# Tuning a minibinder for a lipocalin-like protein

The target is a lipocalin-like domain-containing protein from Comamonadaceae.

Target sequence: MTEIRLRLAIPLLAACLGAGAAAQGVPAACPAPADIVPQHLYGTWLAQVDGEAGPVTIRLGRHPELAGSVSGTLERKGPAGAERAQVAGDVDEGDFTLEESSDGQRIGATWIGRMTDASCGKEIKGTWTKASDTSSNAARSFTLRKQGGWQ

Starting binder sequence: DMDIYVRDGRVHVSYRSPRVTPRVAGRFRELLEQFDQAGFRARQRARRQIRDLLRDNGLRLLLAYFRRYILNAREIRLSYRNHTVFIVYRPR

In silico complex, binder last:
């Protein structure tokens, strides 16, 4: 039995100063990760997932029950044609989470990532984990890119 | 401060803060139980309630840890002692 003890003392206050919209020359449509709100996620995203043959298309909009959350649909190519799923998730200070379900009940996979600093709210990177894959290397990297403007 | 170790295939996390009160810990335990047992739709509500609870009580490090490591976990249990939550979970 291997026990690994790690103490994490992460200062939470280091980056709060100067995050306001004081810069006059910054375009209004280029939010920093800390300024991302759910409305910035509305629209169509294409994901590249390491180890997957084709892109994944994700369409996000307002969550019908939870103000401030996002929901929508996901489509990918499978062996027998297009596969579709429902998705729902959240963004908070640039931290992105999304869960997918093909039957509306079980979680089929999760997307856990962060908005990249220089992307003006248009790029998210992180890990995708399929619920059915219990191997030690189940997580795969993804890059999610917004198509066109946000709604 | 947060302390993390692995034993018998489970991750053990302790998090101590003056802002971890019996009321906050009790509510967090309830929400984690709902989250762990919930299907897709009910899980979305529980996740938002956990976010609001931890954020509203100034527990940002614990919230970040939850989003990154516990959201994907199974068999989540929480206990509380002396301003410290102890969370044990089976990672994905």
């Amino acid at each position: 039995m291997t026990e690994i003890r790690l103490r994490l003392a992460i200062p939470l206050l280091a980056a709060c100063l100067g995050a306001g919209a004081a810069a006059q020359g910054v375009p209004a449509a280029c939010p920093a990760p800390a300024d991302i709100v759910p409305q910035h996620l509305y629209g169509t995203w294409l994901a590249q997932v390491d180890g997957e043959a084709g892109p994944v298309t994700i369409r996000l909009g307002r969550h019908p029950e939870l103000a401030g959350s996002v929901s929508g649909t996901l489509e990918r190519k499978g062996p027998a044609g297009a596969e579709r799923a429902q998705v729902a998730g959240d963004v908070d200070e640039g931290d992105f989470t999304l869960e997918e379900s093909s039957d509306g009940q079980r979680i089929g996979a999760t997307w856990i990532g962060r908005m990249t600093d220089a992307s003006c709210g248009k790029e998210i990177k992180g890990t995708w984990t399929k619920a059915s894959d219990t191997s030690s290397n189940a997580a795969r990297s993804f890059t999610l890119r917004k198509q066109g403007g946000w709604q | 401060d947060m302390d993390i170790y692995v034993r018998d295939g489970r991750v053990h996390v302790s998090y101590r803060s003056p802002r971890v009160t019996p009321r906050v810990a009790g509510r967090f335990r309830e929400l984690l139980e709902q989250f762990d047992q919930a299907g897709f739709r009910a899980r979305q509500r529980a996740r938002r309630q956990i976010r609001d609870l931890l954020r509203d009580n100034g527990l940002r490090l614990l919230l970040a840890y939850f989003r990154r490591y516990i959201l994907n976990a199974r068999e989540i249990r929480l206990s509380y002692r002396n301003h410290t939550v102890f969370i044990v979970y089976r990672p994905r």

Nothing here is measured in a lab: all structures and effects on binding are computed predictions.

## Helices 2 and 3 against the target's strands and loops

Does I4E/R45K weaken the interaction between the binder and the target?

Result: No, the predicted interaction is essentially unaffected. On binder helix 2, R45 forms a salt bridge with target E65, whereas the shorter K45 only grazes target L66, so that bridge appears dispensable. Binder position 4, on strand 1, has no lasting contact in either form. The starting design stays.

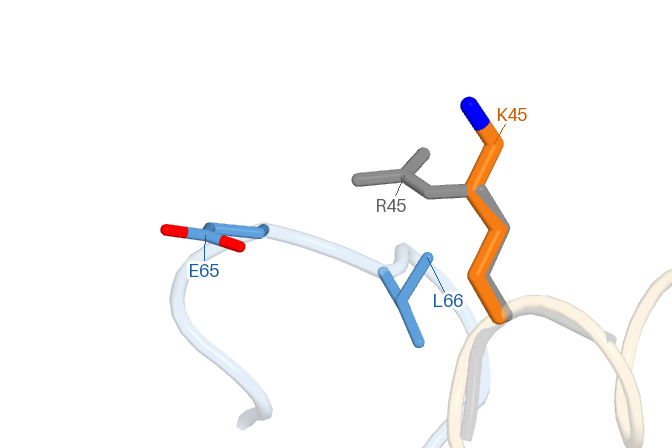
R45K beside target E65 and L66, with the old side chain gray, the new one orange and target residues blue. In every panel, a dashed line is a polar contact in that particular model; a bond that most other predictions lack is treated as absent in the text.

Does L61K/L71P strengthen the binder's hold on the target?

Result: Yes, it strengthens predicted binding. On binder helix 3, L71 rests against target T97, E99 and T110; the compact P71 keeps T97 and meets I112. Neighboring binder N72 shifts its packing from target T110 to T129. Binder position 61 has no stable contact before or after, making proline's fit the likelier cause, though neither edit is tested alone. Both carry forward.

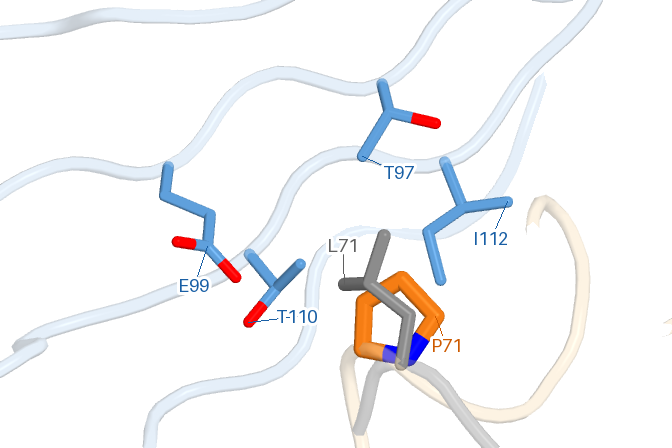
L71P with target T97, E99, T110 and I112.

Rank K61L/R67M against the best design so far: which binds more strongly?

Result: The variant appears stronger in the prediction. Binder R67 forms salt bridges with target D92 and D95. M67 gives up the charge but lies across target D90, V91, D92, D95 and T97, suggesting that a flexible, neutral chain can fit this acidic patch well. Binder R51 gains hydrogen bonds to the target backbone and R60 a salt bridge to target D92, while binder P71 and N72 lose some packing. K61L restores the original leucine, still without a stable contact. Both edits are kept.

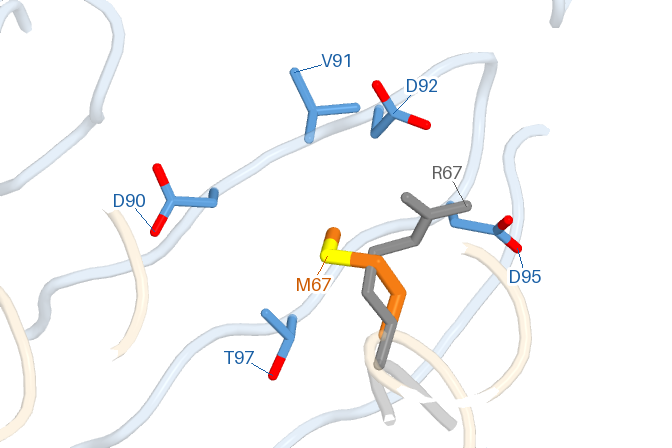
R67M with target D90, V91, D92, D95 and T97.

Does the R41A/L63F variant bind less well than the best design so far?

Result: No, it is predicted to bind about as well. Binder R41 only brushes target G104, so alanine has little to lose. On binder helix 3, F63 leans against target D92 as leucine does, and the larger ring finds no new partner. Contacts along helix 2 rearrange without evident benefit. Neither edit is kept.

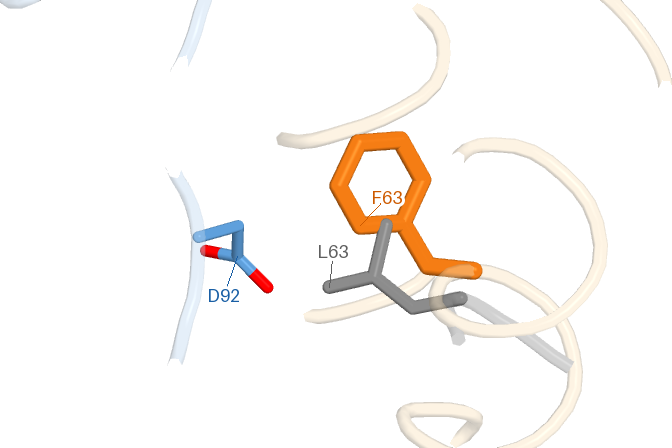
L63F beside target D92.

So if I introduce R60E/L63E, does binding go down?

Result: Yes, predicted binding drops sharply. Binder R60 forms salt bridges with target D92 and E93, and E60 holds neither. Binder E63 also puts a negative charge beside target D92, where leucine made a neutral contact. Repulsion from this acidic patch is a plausible cause, although this pair cannot show how much each edit matters. Both are discarded.

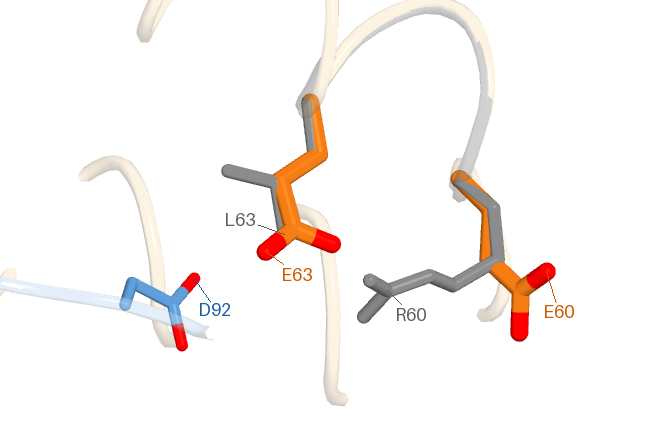
R60E/L63E near target D92, with the old binder laid onto the new pose.

## Helix 2 and the far end of helix 3

Does F40R/N72K weaken the interaction?

Result: Yes, it greatly weakens the predicted interaction. Binder F40 nestles among target Q86 to A88, E99 to S101, G104, Q105 and I107, with a backbone hydrogen bond to Q105. Binder N72 touches target I112 and hydrogen-bonds to T129. The variant cannot be placed reliably on the target, so its contacts are unknown. Replacing a well-surrounded ring with a charged chain is probably costly, but N72K may contribute. Neither is kept.

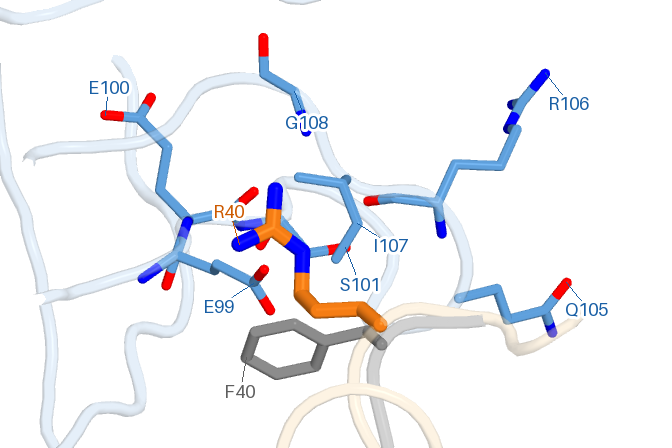
F40R near target E99 to S101 and Q105 to G108, with the variant laid onto the earlier design's pose.

Does R47F/N72L strengthen the binder's grip?

Result: No, predicted binding stays roughly where it was. Binder R47 forms salt bridges with target D90 and E99, while F47 lies against D90 and T97. Binder L72 loses asparagine's hydrogen bond but contacts target T110, I112 and T129. Added packing may compensate for the lost polar bonds, or the two edits may offset each other. The best design so far is unchanged.

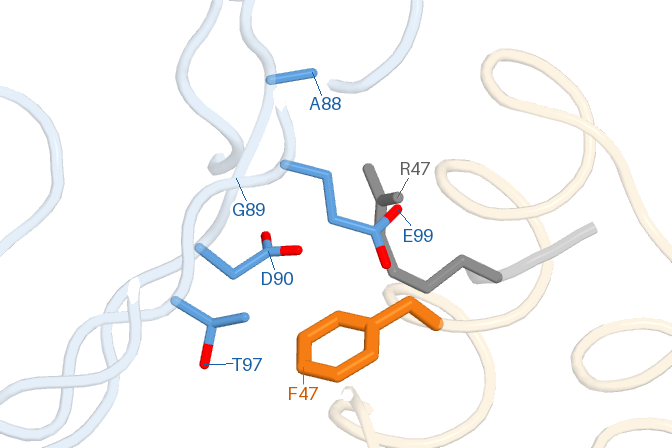
R47F with target A88, G89, D90, T97 and E99.

Which binds more strongly, F40L/R45Q or the best design so far?

Result: The best design so far, by a wide predicted margin. Binder L40 keeps the backbone hydrogen bond to target Q105 and still touches E99, S101, G104 and I107, but no longer reaches Q86, V87, A88 or E100. Binder position 45 contacts target L66 as either arginine or glutamine. The likelier culprit is therefore F40L: leucine is hydrophobic but seems too small to span the site. Both edits are dropped.

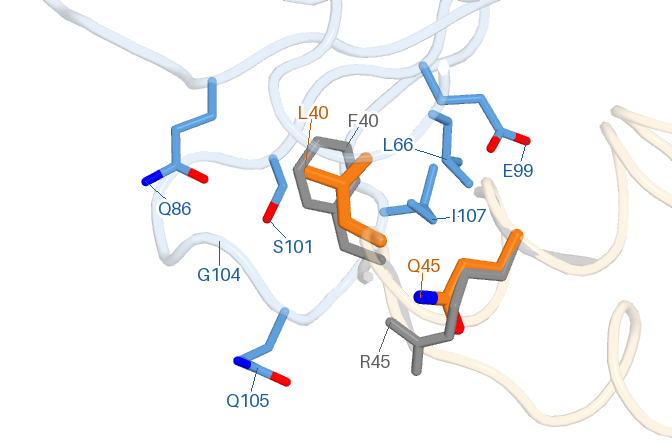
F40L/R45Q with target L66, Q86, E99, S101, G104, Q105 and I107.

Does R43I/P71G bind less well than the best design so far?

Result: Yes, it is predicted to bind less well. Binder I43 still touches target E99 and I107 but cannot make arginine's salt bridge to E99. Binder G71, lacking proline's ring, scarcely reaches target I112. Binder F40 also loses target I107, while strand 1 picks up contacts with target R5, L6 and L8, suggesting a shifted pose. Either edit could be responsible, and neither is kept.

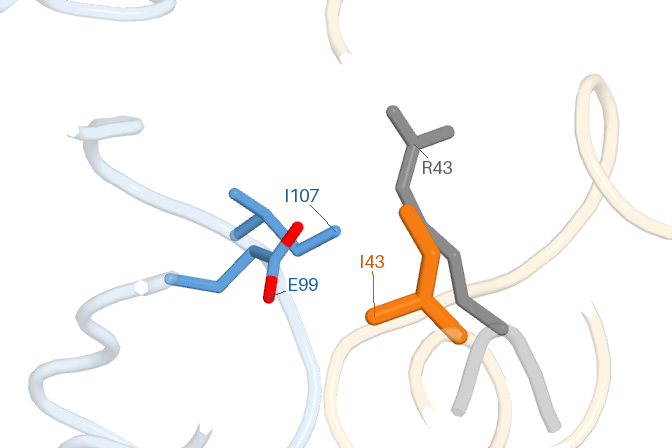
R43I with target E99 and I107, the old binder laid onto the new pose.

If I introduce R48M/R68W, does binding go down?

Result: No, it holds steady in the prediction. Binder R48 hydrogen-bonds to target S69 and the backbone of L66 and A67, whereas M48 simply rests on L66. Binder R68 pairs with target D95 but sits near the like charge of R114; W68 hydrogen-bonds to D95 and spreads over I112, G113 and R114. New packing and relief from repulsion may balance the lost bonds. The edits are not carried forward.

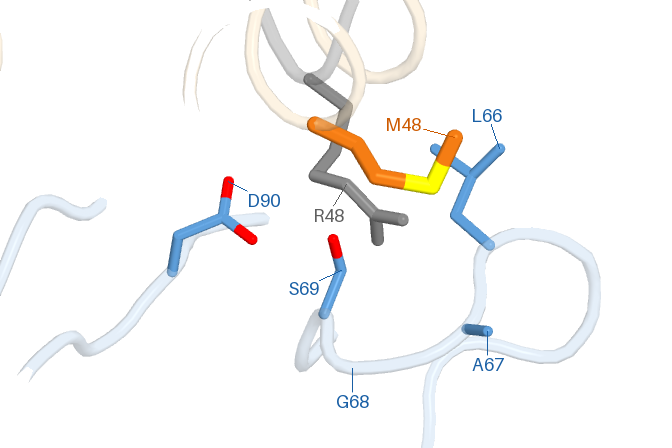
R48M with target L66, A67, G68, S69 and D90.

Does R45F/N72Q loosen the interaction?

Result: No, modelled binding is essentially unchanged. Binder F45 keeps arginine's contact with target L66 and adds E65. Binder Q72 preserves asparagine's contact with target I112 and hydrogen bond to T129, and its longer chain also reaches T110. Both positions seem tolerant, with extra contact bringing no clear reward. The best design so far stands.

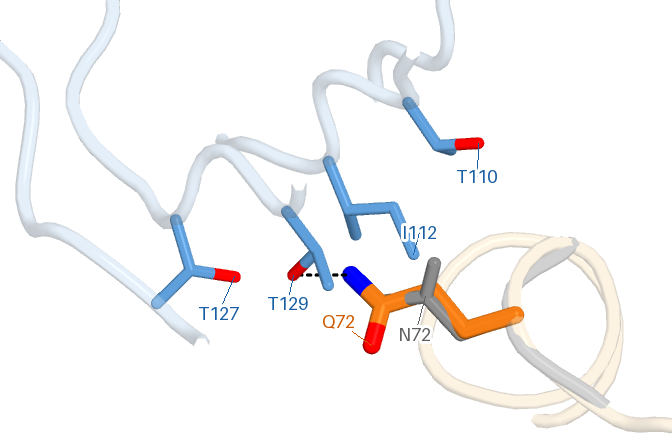
N72Q with target T110, I112, T127 and T129.

## The acidic patch and the rim of the interface

Does V6K/R51I strengthen how the binder holds the target?

Result: Yes, it strengthens computed binding. On binder helix 2, R51 forms a salt bridge with target D90 and hydrogen bonds to the backbone of G68 and V91. I51 just sits against D90, and binder R48 takes over the salt bridge. A smaller, branched side chain may leave R48 room to pair with that aspartate. Binder position 6 has no lasting target contact either way, though an indirect effect cannot be excluded. Both edits carry forward.

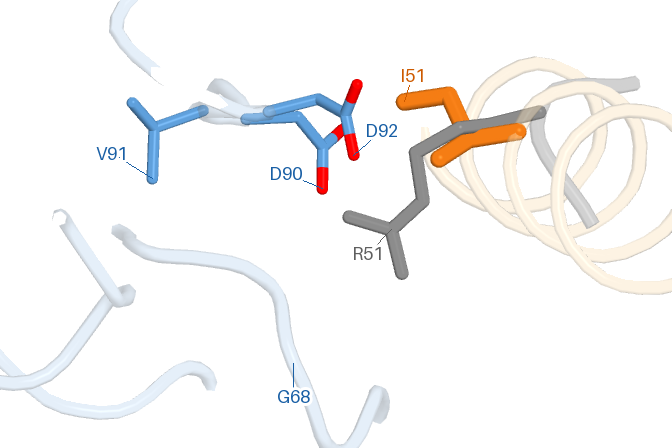
R51I with target G68, D90, V91 and D92.

Rank I4V/R41E against the best design so far: which binds more strongly?

Result: Neither; their predicted binding looks equivalent. Binder I4 only skims target residues I4, R5 and L6, and the shorter valine has no regular contact. Binder position 41 grazes target G104 whichever charge it carries. Such light contacts probably contribute little. Neither edit is kept.

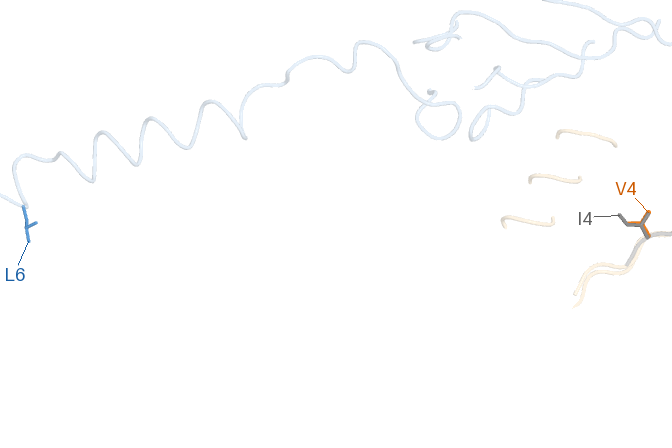
Binder edit I4V near target L6.

Does the R41E/N82D variant bind less well than the best design so far?

Result: No, it is expected to bind just as well. Binder E41 again brushes target G104, as arginine does, and binder loop position 82 has no steady partner in either form. Binder R92 loses its packing against target A131 at no apparent cost. Negative charge seems acceptable at these outlying positions, but the edits are not adopted.

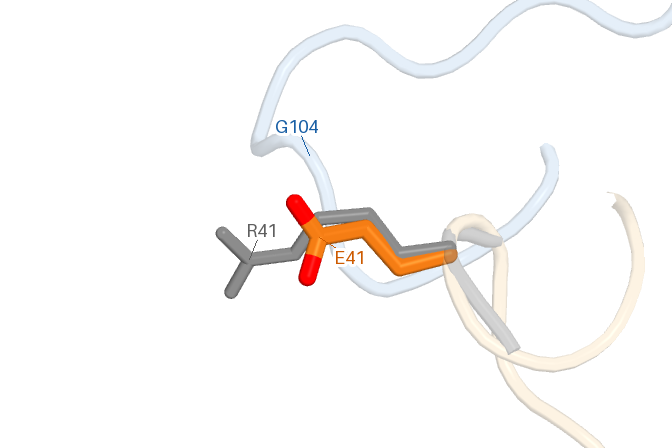
R41E beside target G104.

So if I introduce E30R/R60E, does binding drop?

Result: No, predicted binding holds steady. Binder E60 loses arginine's salt bridges to target D92 and E93 and sits near the like charge of E93. However, binder R55 now pairs with target D92, which may compensate. Position 30, on binder helix 1, has no stable contact before or after. This points to L63E as the likelier problem in R60E/L63E, although the backgrounds and partner edits differ, and two glutamates together may repel more strongly. Neither edit is kept.

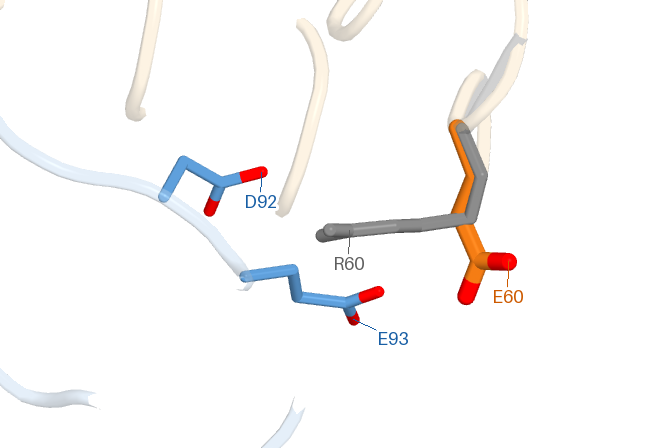
R60E with target D92 and E93.

## The interface as a whole

The best design overall carries V6K/R51I/R67M/L71P. It is predicted to bind far better than the starting design, with a confidently modelled interface.

Final sequence: DMDIYKRDGRVHVSYRSPRVTPRVAGRFRELLEQFDQAGFRARQRARRQIIDLLRDNGLRLLLAYFMRYIPNAREIRLSYRNHTVFIVYRPR

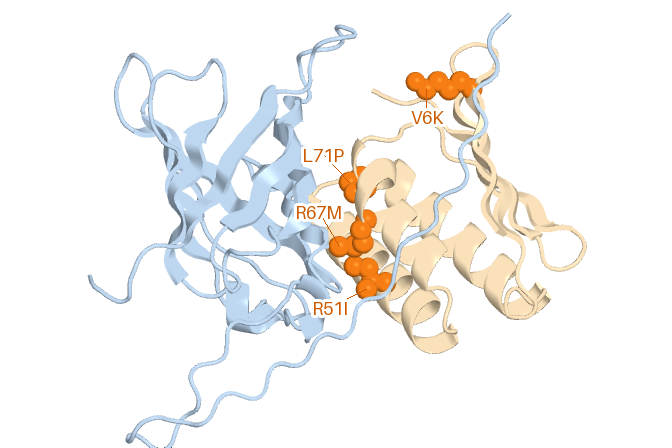
The whole final complex, with the target pale blue, the binder pale orange and the side chains that differ from the start as orange spheres.

The predictions favor a binder that engages this target through helices 2 and 3, with phenylalanine at position 40 as the apparent anchor, reaching from target Q86, V87 and A88 across to E99 and I107. They also favor keeping binder R43, which pairs with target E99, and proline at binder position 71, against target T97 and I112. These assignments are inferences, since every variant carries two edits.

The target's acidic stretch from D90 to D95 does not seem to need an arginine at every facing position. The favored binder presents nonpolar I51, L63 and M67, while R47, R48, R60 and R68 supply salt bridges around them. Each of those arginines is replaced in some variant with little predicted change, and binder positions 4, 41, 45 and 72 also accept several side chains.

The predictions argue against a smaller or charged residue at binder position 40, against removing the R43 salt bridge and the P71 ring together, and against acidic side chains facing target D92, particularly at binder positions 60 and 63 at once.